Biochemist: What are the two sequences?

Structural biologist: The target is the RNA polymerase sigma-70 region 2 domain-containing protein of Chitinophaga tropicalis, possibly just one domain: MICYFYTKQTGVLDIRHIYDEKDVLTRIAAGDEEAFSLLFNHYRNRIYTIAYKLTESAPLSEEILLDVFLKVWLKRERLSELEHFTAYLFTITRNHVFSTLKQLSLRRQAEDEVRLDEYLLQSSNTDYSLQEKYEHLNTRNITPTNS

The starting design is a 94-residue minibinder: SELDALFEEVVRLVRRKSGSRVVLSSSPVRYFEQAARRKGISREEAVADLRELVEALDAARSPEEVKEEVRRFAARYVLDSPRLLAVFLRILEA

The two are predicted to dock like this:
Amino acid sequence: MICYFYTKQTGVLDIRHIYDEKDVLTRIAAGDEEAFSLLFNHYRNRIYTIAYKLTESAPLSEEILLDVFLKVWLKRERLSELEHFTAYLFTITRNHVFSTLKQLSLRRQAEDEVRLDEYLLQSSNTDYSLQEKYEHLNTRNITPTNS
Amino acid sequence: SELDALFEEVVRLVRRKSGSRVVLSSSPVRYFEQAARRKGISREEAVADLRELVEALDAARSPEEVKEEVRRFAARYVLDSPRLLAVFLRILEA
């Protein structure tokens, strides 16, 4: 079934914006790549914007966009079982963004600890306070994301 | 074409290095060229990017490394091409 979109500003039916989400999800479940492209076109700017607002990084946002839609593709046979696909999509987007930010924070924390340990070893085997290591760990304040 | 040969090599390396049985139903070259153009990436830079992917895949030591290299490359181009996204999703799911 073709759905028509009415644009209030122009007062004209614009058939170029026909998007039937139930039909698209059903076709995607059968492996229809053209239907998947329609889904992607419909959501990509909103998903990218969410990712960019949270990461402030174009490269990370592009990677998150790919990962989110890869997850959608892998779950494709179950998409029509979702009661609220849009809510599902934004949920996995938000969760993936937070998981990405958490991994970046943990990597930076591990790198800082290695550099501090190397500095301490170079200081003639003098033991340094664990307080300095603890201070560096306490500056990381990224809330864990669900997995 | 050079891009056709490079994409064939990407698929061949993905199959060899990860045990994938991926087969592309159509050539991704037109979609790749369009995505590069929309992103403002010159054809020369896009070809170089694809060559670098081939080299990275040839050096990869595990199926996980293969998928990570493909994922990183694809992420640069798929925002501007839904059809190219579909191609890379087939490669990555395998």

Biochemist: Where do they meet?

Structural biologist: The binder's fourth and fifth helices lie across a mostly helical site. The target offers hydrophobic Phe36, Phe40, Tyr48, Leu65, Leu66, Leu70 and Trp73, bordered by charged Glu33, Arg44, Glu62, Glu63, Asp67 and Arg76. Every structure and outcome here comes from computation, with nothing measured in an assay. Each round makes replacements in the binder and is compared with the running best.

Biochemist: What happens with p.Ala74Glu + p.Glu93Asp? Binder Ala74 grazes target Leu66, while Glu93 hydrogen-bonds to Trp73, packs against it and Leu74, and forms a salt bridge with target Arg76.

Structural biologist: The modelled interaction gets much weaker. No reliable pose emerges, so there are no new contacts to read. A charge beside a leucine or a shorter acid could each be responsible.

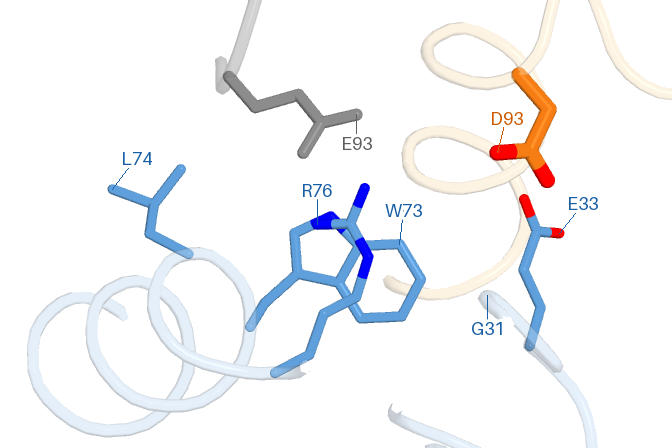
The p.Glu93Asp variant on the earlier pose, near target Trp73, Leu74 and Arg76, with the old side chain gray, the new one orange and target residues blue. Throughout, dashed lines are the polar contacts of just the one model drawn; some don't hold up in repeat predictions, and the text doesn't count them.

Biochemist: And p.Ala74Asn + p.Leu89Met? Binder Leu89 rests against target Phe36, Leu70 and Trp73.

Structural biologist: This pair makes the modelled interaction much weaker, again without a trustworthy pose. Methionine is hydrophobic but more flexible than leucine, and asparagine adds polar bulk; their effects cannot be separated.

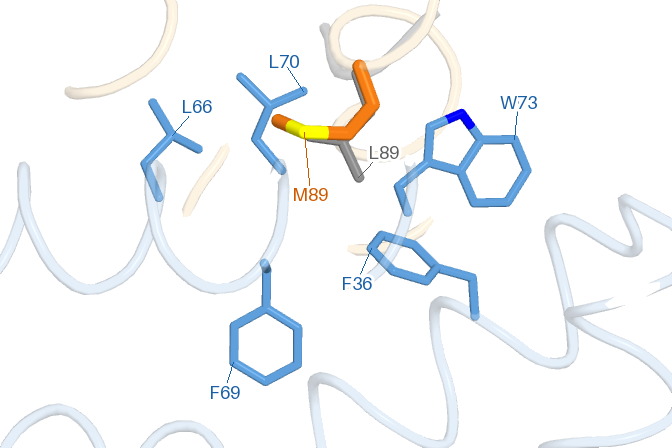
Binder p.Leu89Met among target Phe36, Leu70 and Trp73.

Biochemist: What about p.Ala74Val + p.Glu93Gln, at the residues facing target Leu66 and the Trp73 patch?

Structural biologist: The modelled interaction is much weaker, and the binder's placement is uncertain. Glutamine cannot form the salt bridge. Three larger residues at binder position 74 now accompany a lost pose, suggesting limited room, although none comes alone.

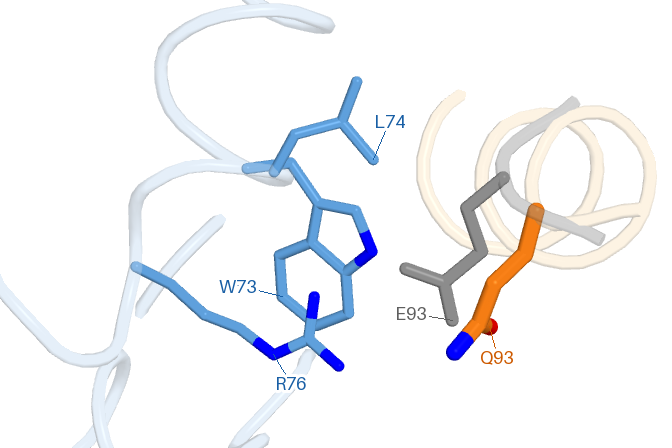
The p.Glu93Gln variant on the earlier pose, beside target Trp73, Leu74 and Arg76.

Biochemist: Next is p.Ala75Ser + p.Leu89Tyr. Binder Ala75 packs against target Glu63 and Leu66, and Leu89 occupies the patch around Phe36.

Structural biologist: The result is a much weaker modelled interaction, with no dependable pose. Both replacements bring a hydroxyl to a packed position, where burial without a partner might be costly.

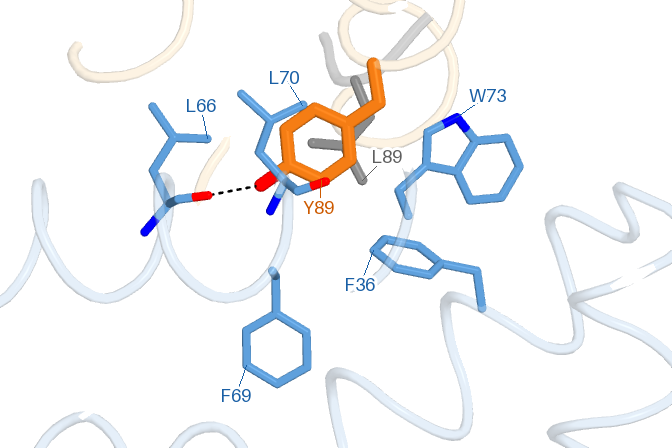
Binder p.Leu89Tyr with target Phe36, Leu70 and Trp73.

Biochemist: How does p.Lys39Leu + p.Glu93Ser fare? Binder Lys39, in the second helix, pairs with target Glu62, as Glu93 does with target Arg76.

Structural biologist: The modelled interaction gets much weaker. Leu39 has no steady contact, and Ser93 touches only target Leu74. Binder Arg90 loses its contacts with target Gly31 and Trp73. Binder Asp80 gains a salt bridge to target Arg44, apparently too little to offset losing two others and the hydrogen bonds.

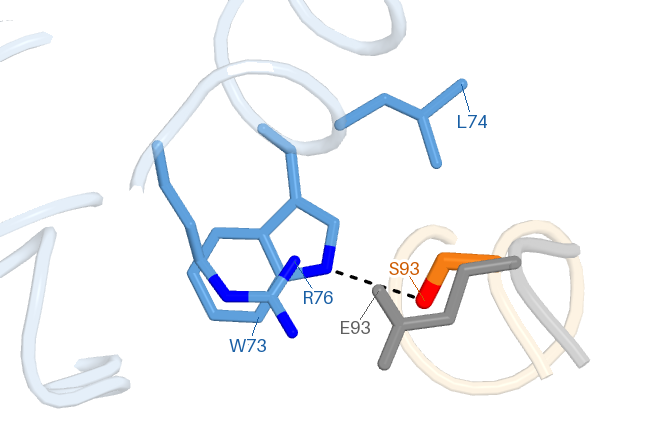
Binder p.Glu93Ser beside target Trp73, Leu74 and Arg76.

Biochemist: Then p.Lys39Asn + p.Pro82Thr? Besides that lysine's salt bridge, binder Pro82 makes a backbone hydrogen bond to target Ser37 and packs against Ser37, Phe40 and Asn41.

Structural biologist: Here the modelled interaction gets weaker. Asn39 finds no stable partner, and Thr82 keeps only the packing with target Ser37 and Phe40. Binder Leu79 trades target Tyr48 for Phe40 and Glu62, so the fit may shift as the polar contacts go.

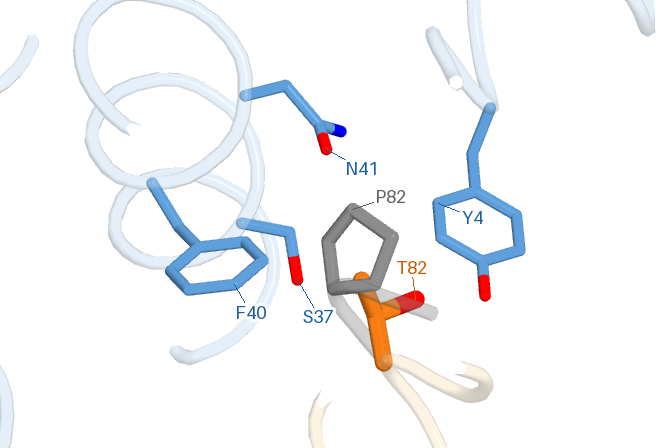
Binder p.Pro82Thr near target Ser37, Phe40 and Asn41.

Biochemist: What follows from p.Ala74Gly + p.Leu79Tyr? Binder Ala74 skims target Leu66; Leu79 packs against Tyr48 and Leu65, with a backbone hydrogen bond to Arg44.

Structural biologist: The modelled interaction gets much stronger, and this becomes the running best. Tyr79 keeps the leucine's contacts, packs against target Arg44 and hydrogen-bonds to Asn45. A ring with a polar tip plausibly suits this partly polar pocket. Gly74 still only skims Leu66, but may share the credit.

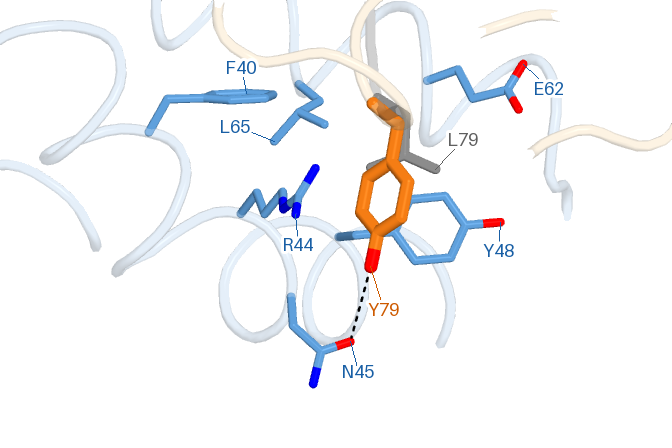
Binder p.Leu79Tyr among target Arg44, Asn45, Tyr48 and Leu65.

Biochemist: On that background, p.Lys39Arg + p.Leu89Phe? The old residues contact target Glu62 and the Phe36, Leu70 and Trp73 patch, respectively.

Structural biologist: They give a weaker modelled interaction. Arg39 preserves the salt bridge, and Phe89 adds target Leu66 and Phe69, while binder Leu92 loses Leu66. The ring may crowd its neighbour; touching more residues need not mean fitting better.

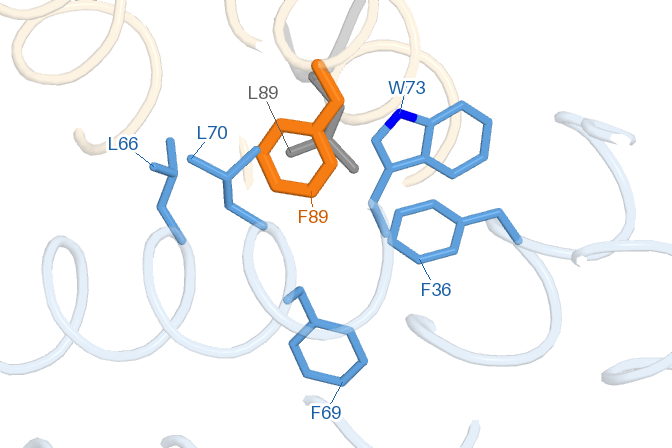
Binder p.Leu89Phe with target Phe36, Leu66, Phe69, Leu70 and Trp73.

Biochemist: And p.Pro82Val + p.Leu92Trp? Binder Pro82 now packs against target Ser37, Phe40 and Arg44, keeping its hydrogen bond, and Leu92 lies on Leu66 and Leu70.

Structural biologist: The modelled interaction becomes much weaker. Val82 loses the hydrogen bond and target Arg44, Trp92 retains only Leu70, and binder Arg90 lets go of target Gly31 and Trp73. Extra bulk may unseat the fifth helix.

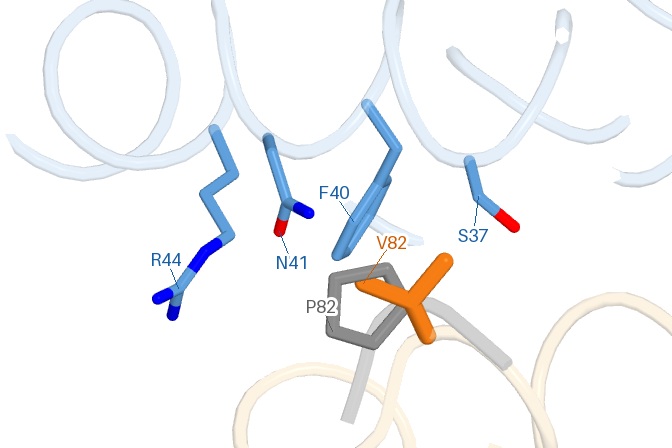
Binder p.Pro82Val near target Ser37, Phe40, Asn41 and Arg44.

Biochemist: What does p.Asp80Gly do alone? Binder Asp80 only brushes target Arg44.

Structural biologist: The modelled interaction is essentially unchanged, and the running best stays. Glycine is just as peripheral, so the acid probably contributes little.

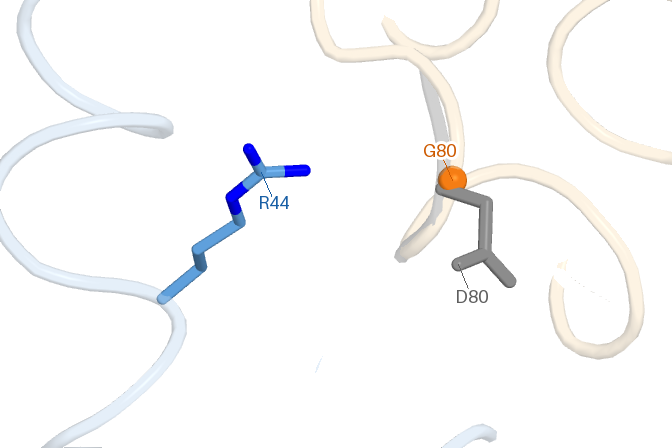
Binder p.Asp80Gly beside target Arg44.

Biochemist: And p.Arg76Ile? The binder's own Arg76 makes only glancing contact with target Glu62.

Structural biologist: With it, the modelled interaction gets weaker. Isoleucine's contact is equally marginal, so contacts do not explain this. Longer-range attraction to the target's acidic residues is one possibility.

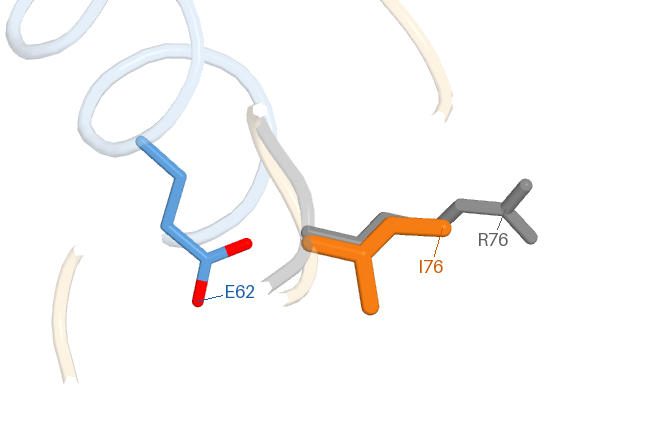
Binder p.Arg76Ile near target Glu62.

Biochemist: What about p.Pro82Gly, changing the proline that touches target Ser37, Phe40 and Arg44?

Structural biologist: The modelled interaction gets stronger, and the replacement is carried forward. Gly82 itself has little contact, but binder Arg83 now packs against target Glu34 and Ser37, and binder Leu85 reaches target Phe69, although binder Leu92 loses Leu66. Removing the side chain may let the helix settle differently, which the branched threonine and valine would not allow.

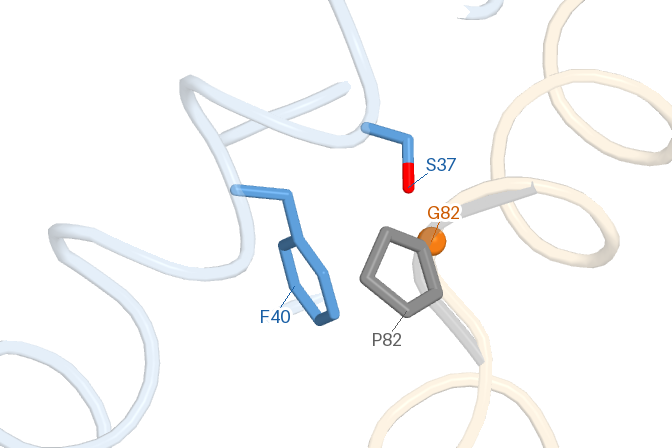
Binder p.Pro82Gly by target Ser37 and Phe40, with the old binder laid onto the new pose.

Biochemist: Next comes p.Asp80Tyr + p.Ala86Met. Binder Asp80 brushes target Arg44, and Ala86 packs only against Glu33.

Structural biologist: A stronger modelled interaction makes this the running best. Met86 reaches target Phe36 and Trp73 as well as Glu33, while Tyr80 remains peripheral. Binder Leu89 gains target Phe69 and Leu92 regains Leu66, though Lys39's salt bridge and Arg83's packing disappear. Methionine filling space between aromatic rings is the likelier cause, but it is not isolated.

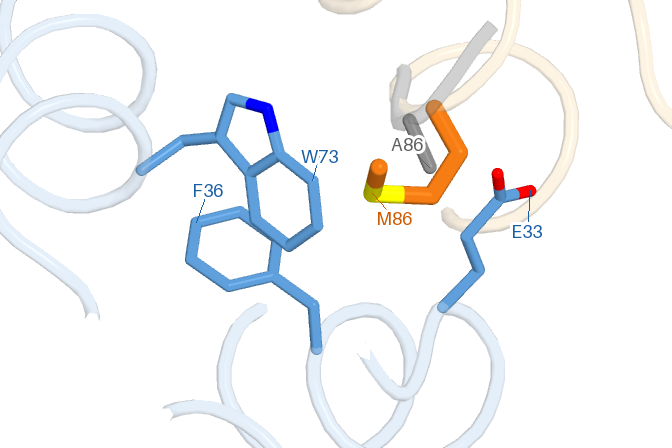
Binder p.Ala86Met with target Glu33, Phe36 and Trp73.

Biochemist: How about p.Val78Ile + p.Tyr79Phe? Binder Val78 touches target Leu66; Tyr79 packs against Arg44, Tyr48 and Leu65 and hydrogen-bonds to Arg44 and Asn45.

Structural biologist: The modelled interaction stays about level, so neither is kept. Ile78 adds target Phe40 and Leu65. Phe79 packs against Asn45 instead of hydrogen-bonding to it, and binder Arg83 loses a backbone hydrogen bond to target Ser37. Gains and losses may cancel.

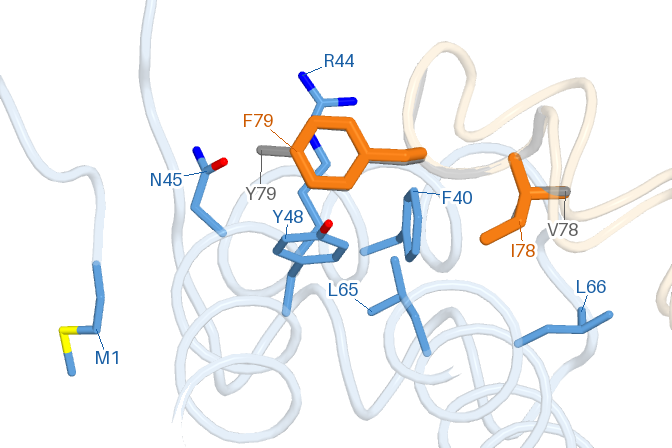
Binder p.Val78Ile + p.Tyr79Phe among target Phe40, Asn45, Tyr48, Leu65 and Leu66.

Biochemist: And p.Gly82Pro + p.Glu93Asp? Binder Gly82 is barely in contact with target Ser37, Phe40 and Asn41, while Glu93 holds target Trp73 and Arg76.

Structural biologist: The modelled interaction gets weaker. Asp93 keeps those contacts and adds target Leu74. Pro82 recovers its own contacts, but binder Arg83 loses its bond to target Ser37, Leu89 loses Phe69 and Ala75 loses Glu62. Undoing the glycine could account for this, though aspartate may contribute.

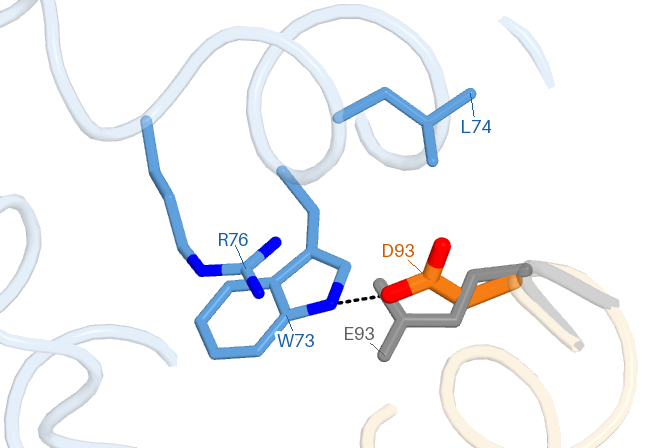
Binder p.Glu93Asp beside target Trp73, Leu74 and Arg76.

Biochemist: What of p.Tyr79Phe + p.Leu92Val? Binder Tyr79 bonds to target Asn45, and Leu92 spans Leu66 and Leu70.

Structural biologist: Together they leave the modelled interaction weaker. Phe79 again swaps that hydrogen bond for packing, and Val92 hardly reaches target Leu70. Valine is probably too short, although Phe79 also lacks the possible compensation from Ile78.

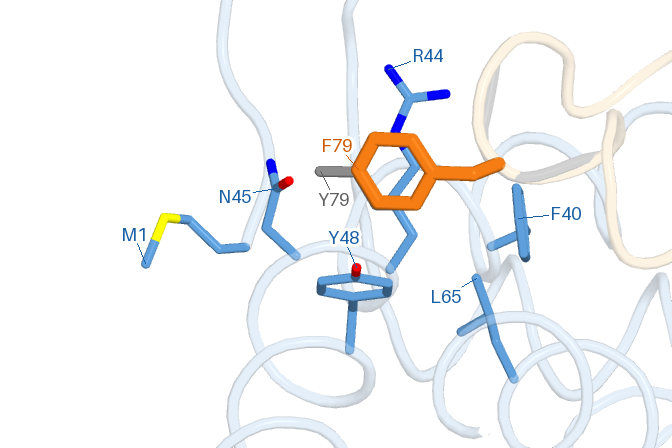
Binder p.Tyr79Phe near target Arg44, Asn45, Tyr48 and Leu65.

Biochemist: And p.Tyr79His + p.Leu92Tyr, at those same two contacts?

Structural biologist: The modelled interaction gets much weaker. His79 keeps the backbone bond to target Arg44 and packing with Tyr48 and Leu65, but loses Asn45 and the Arg44 packing. Tyr92 touches only Leu70, as tryptophan does. Binder Tyr80 gains a hydrogen bond to target Glu62, yet the smaller ring at 79 and the larger residue at 92 may both fit poorly.

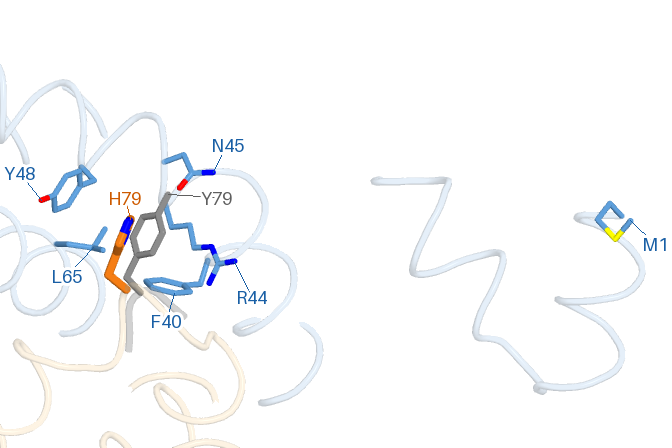
Binder p.Tyr79His among target Arg44, Asn45, Tyr48 and Leu65.

Biochemist: What happens with p.Arg71Ile + p.Ala75Tyr? Binder Arg71 forms a salt bridge with target Asp67, and Ala75 nestles against Glu62, Glu63 and Leu66.

Structural biologist: The outcome is a much weaker modelled interaction. Ile71 loses the salt bridge; Tyr75 gains packing and a hydrogen bond with target Asp67 but leaves Glu62. Binder Leu89, Leu92 and Glu93 all lose some packing, suggesting that the large ring pushes the helices out of place.

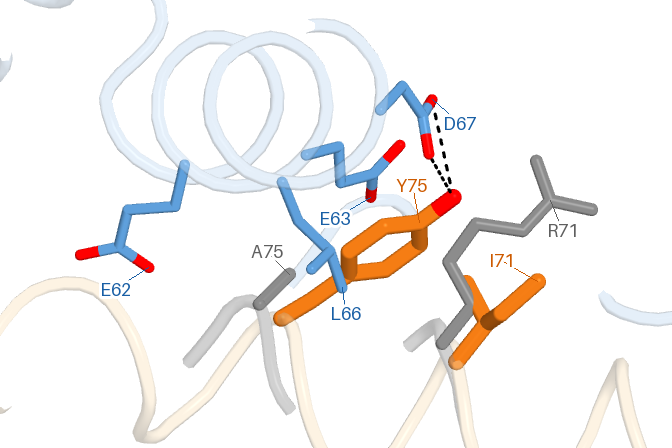
Binder p.Arg71Ile + p.Ala75Tyr facing target Glu62, Glu63, Leu66 and Asp67.

Biochemist: Which design is best overall?

Structural biologist: The one carrying p.Ala74Gly + p.Leu79Tyr + p.Asp80Tyr + p.Pro82Gly + p.Ala86Met. Its modelled interaction is much stronger than the starting design's, and its interface is confidently predicted: SELDALFEEVVRLVRRKSGSRVVLSSSPVRYFEQAARRKGISREEAVADLRELVEALDAARSPEEVKEEVRRFGARYVYYSGRLLMVFLRILEA

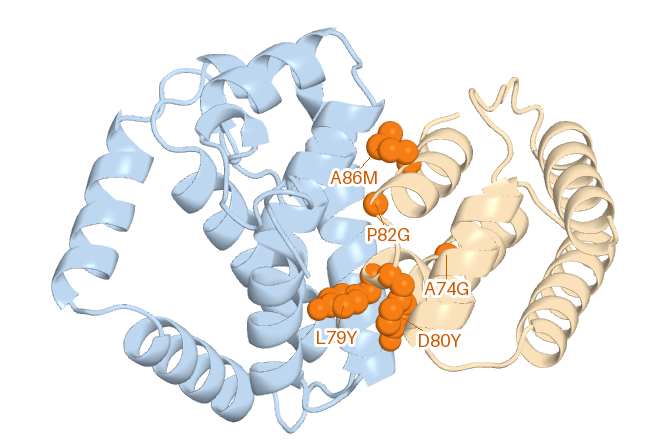
The final complex, target pale blue and binder pale orange, with side chains that differ from the start as orange spheres.

Biochemist: So what does this target want from a binder?

Structural biologist: The predictions favor a hydrophobic strip of binder Val78, Leu85, Met86, Leu89 and Leu92, covering target Phe36, Phe40, Leu66, Phe69, Leu70 and Trp73. They favor a tyrosine at binder position 79, reaching target Tyr48 and Asn45, and small residues nearby: glycine at 74 and 82, alanine at 75. At the edges, binder Arg71, Arg90 and Glu93 pair with target Asp67, Glu33 and Arg76, and the binder's Arg76 is worth keeping, while position 80 seems tolerant.

They argue against bulk at binder positions 74, 75 and 82, aromatic rings at 89 or 92, shortening Leu92, and removing the charge at 71 or 93. Most of these preferences rest on paired replacements, so the evidence for individual residues is firmest for the binder's Gly82 and Arg76.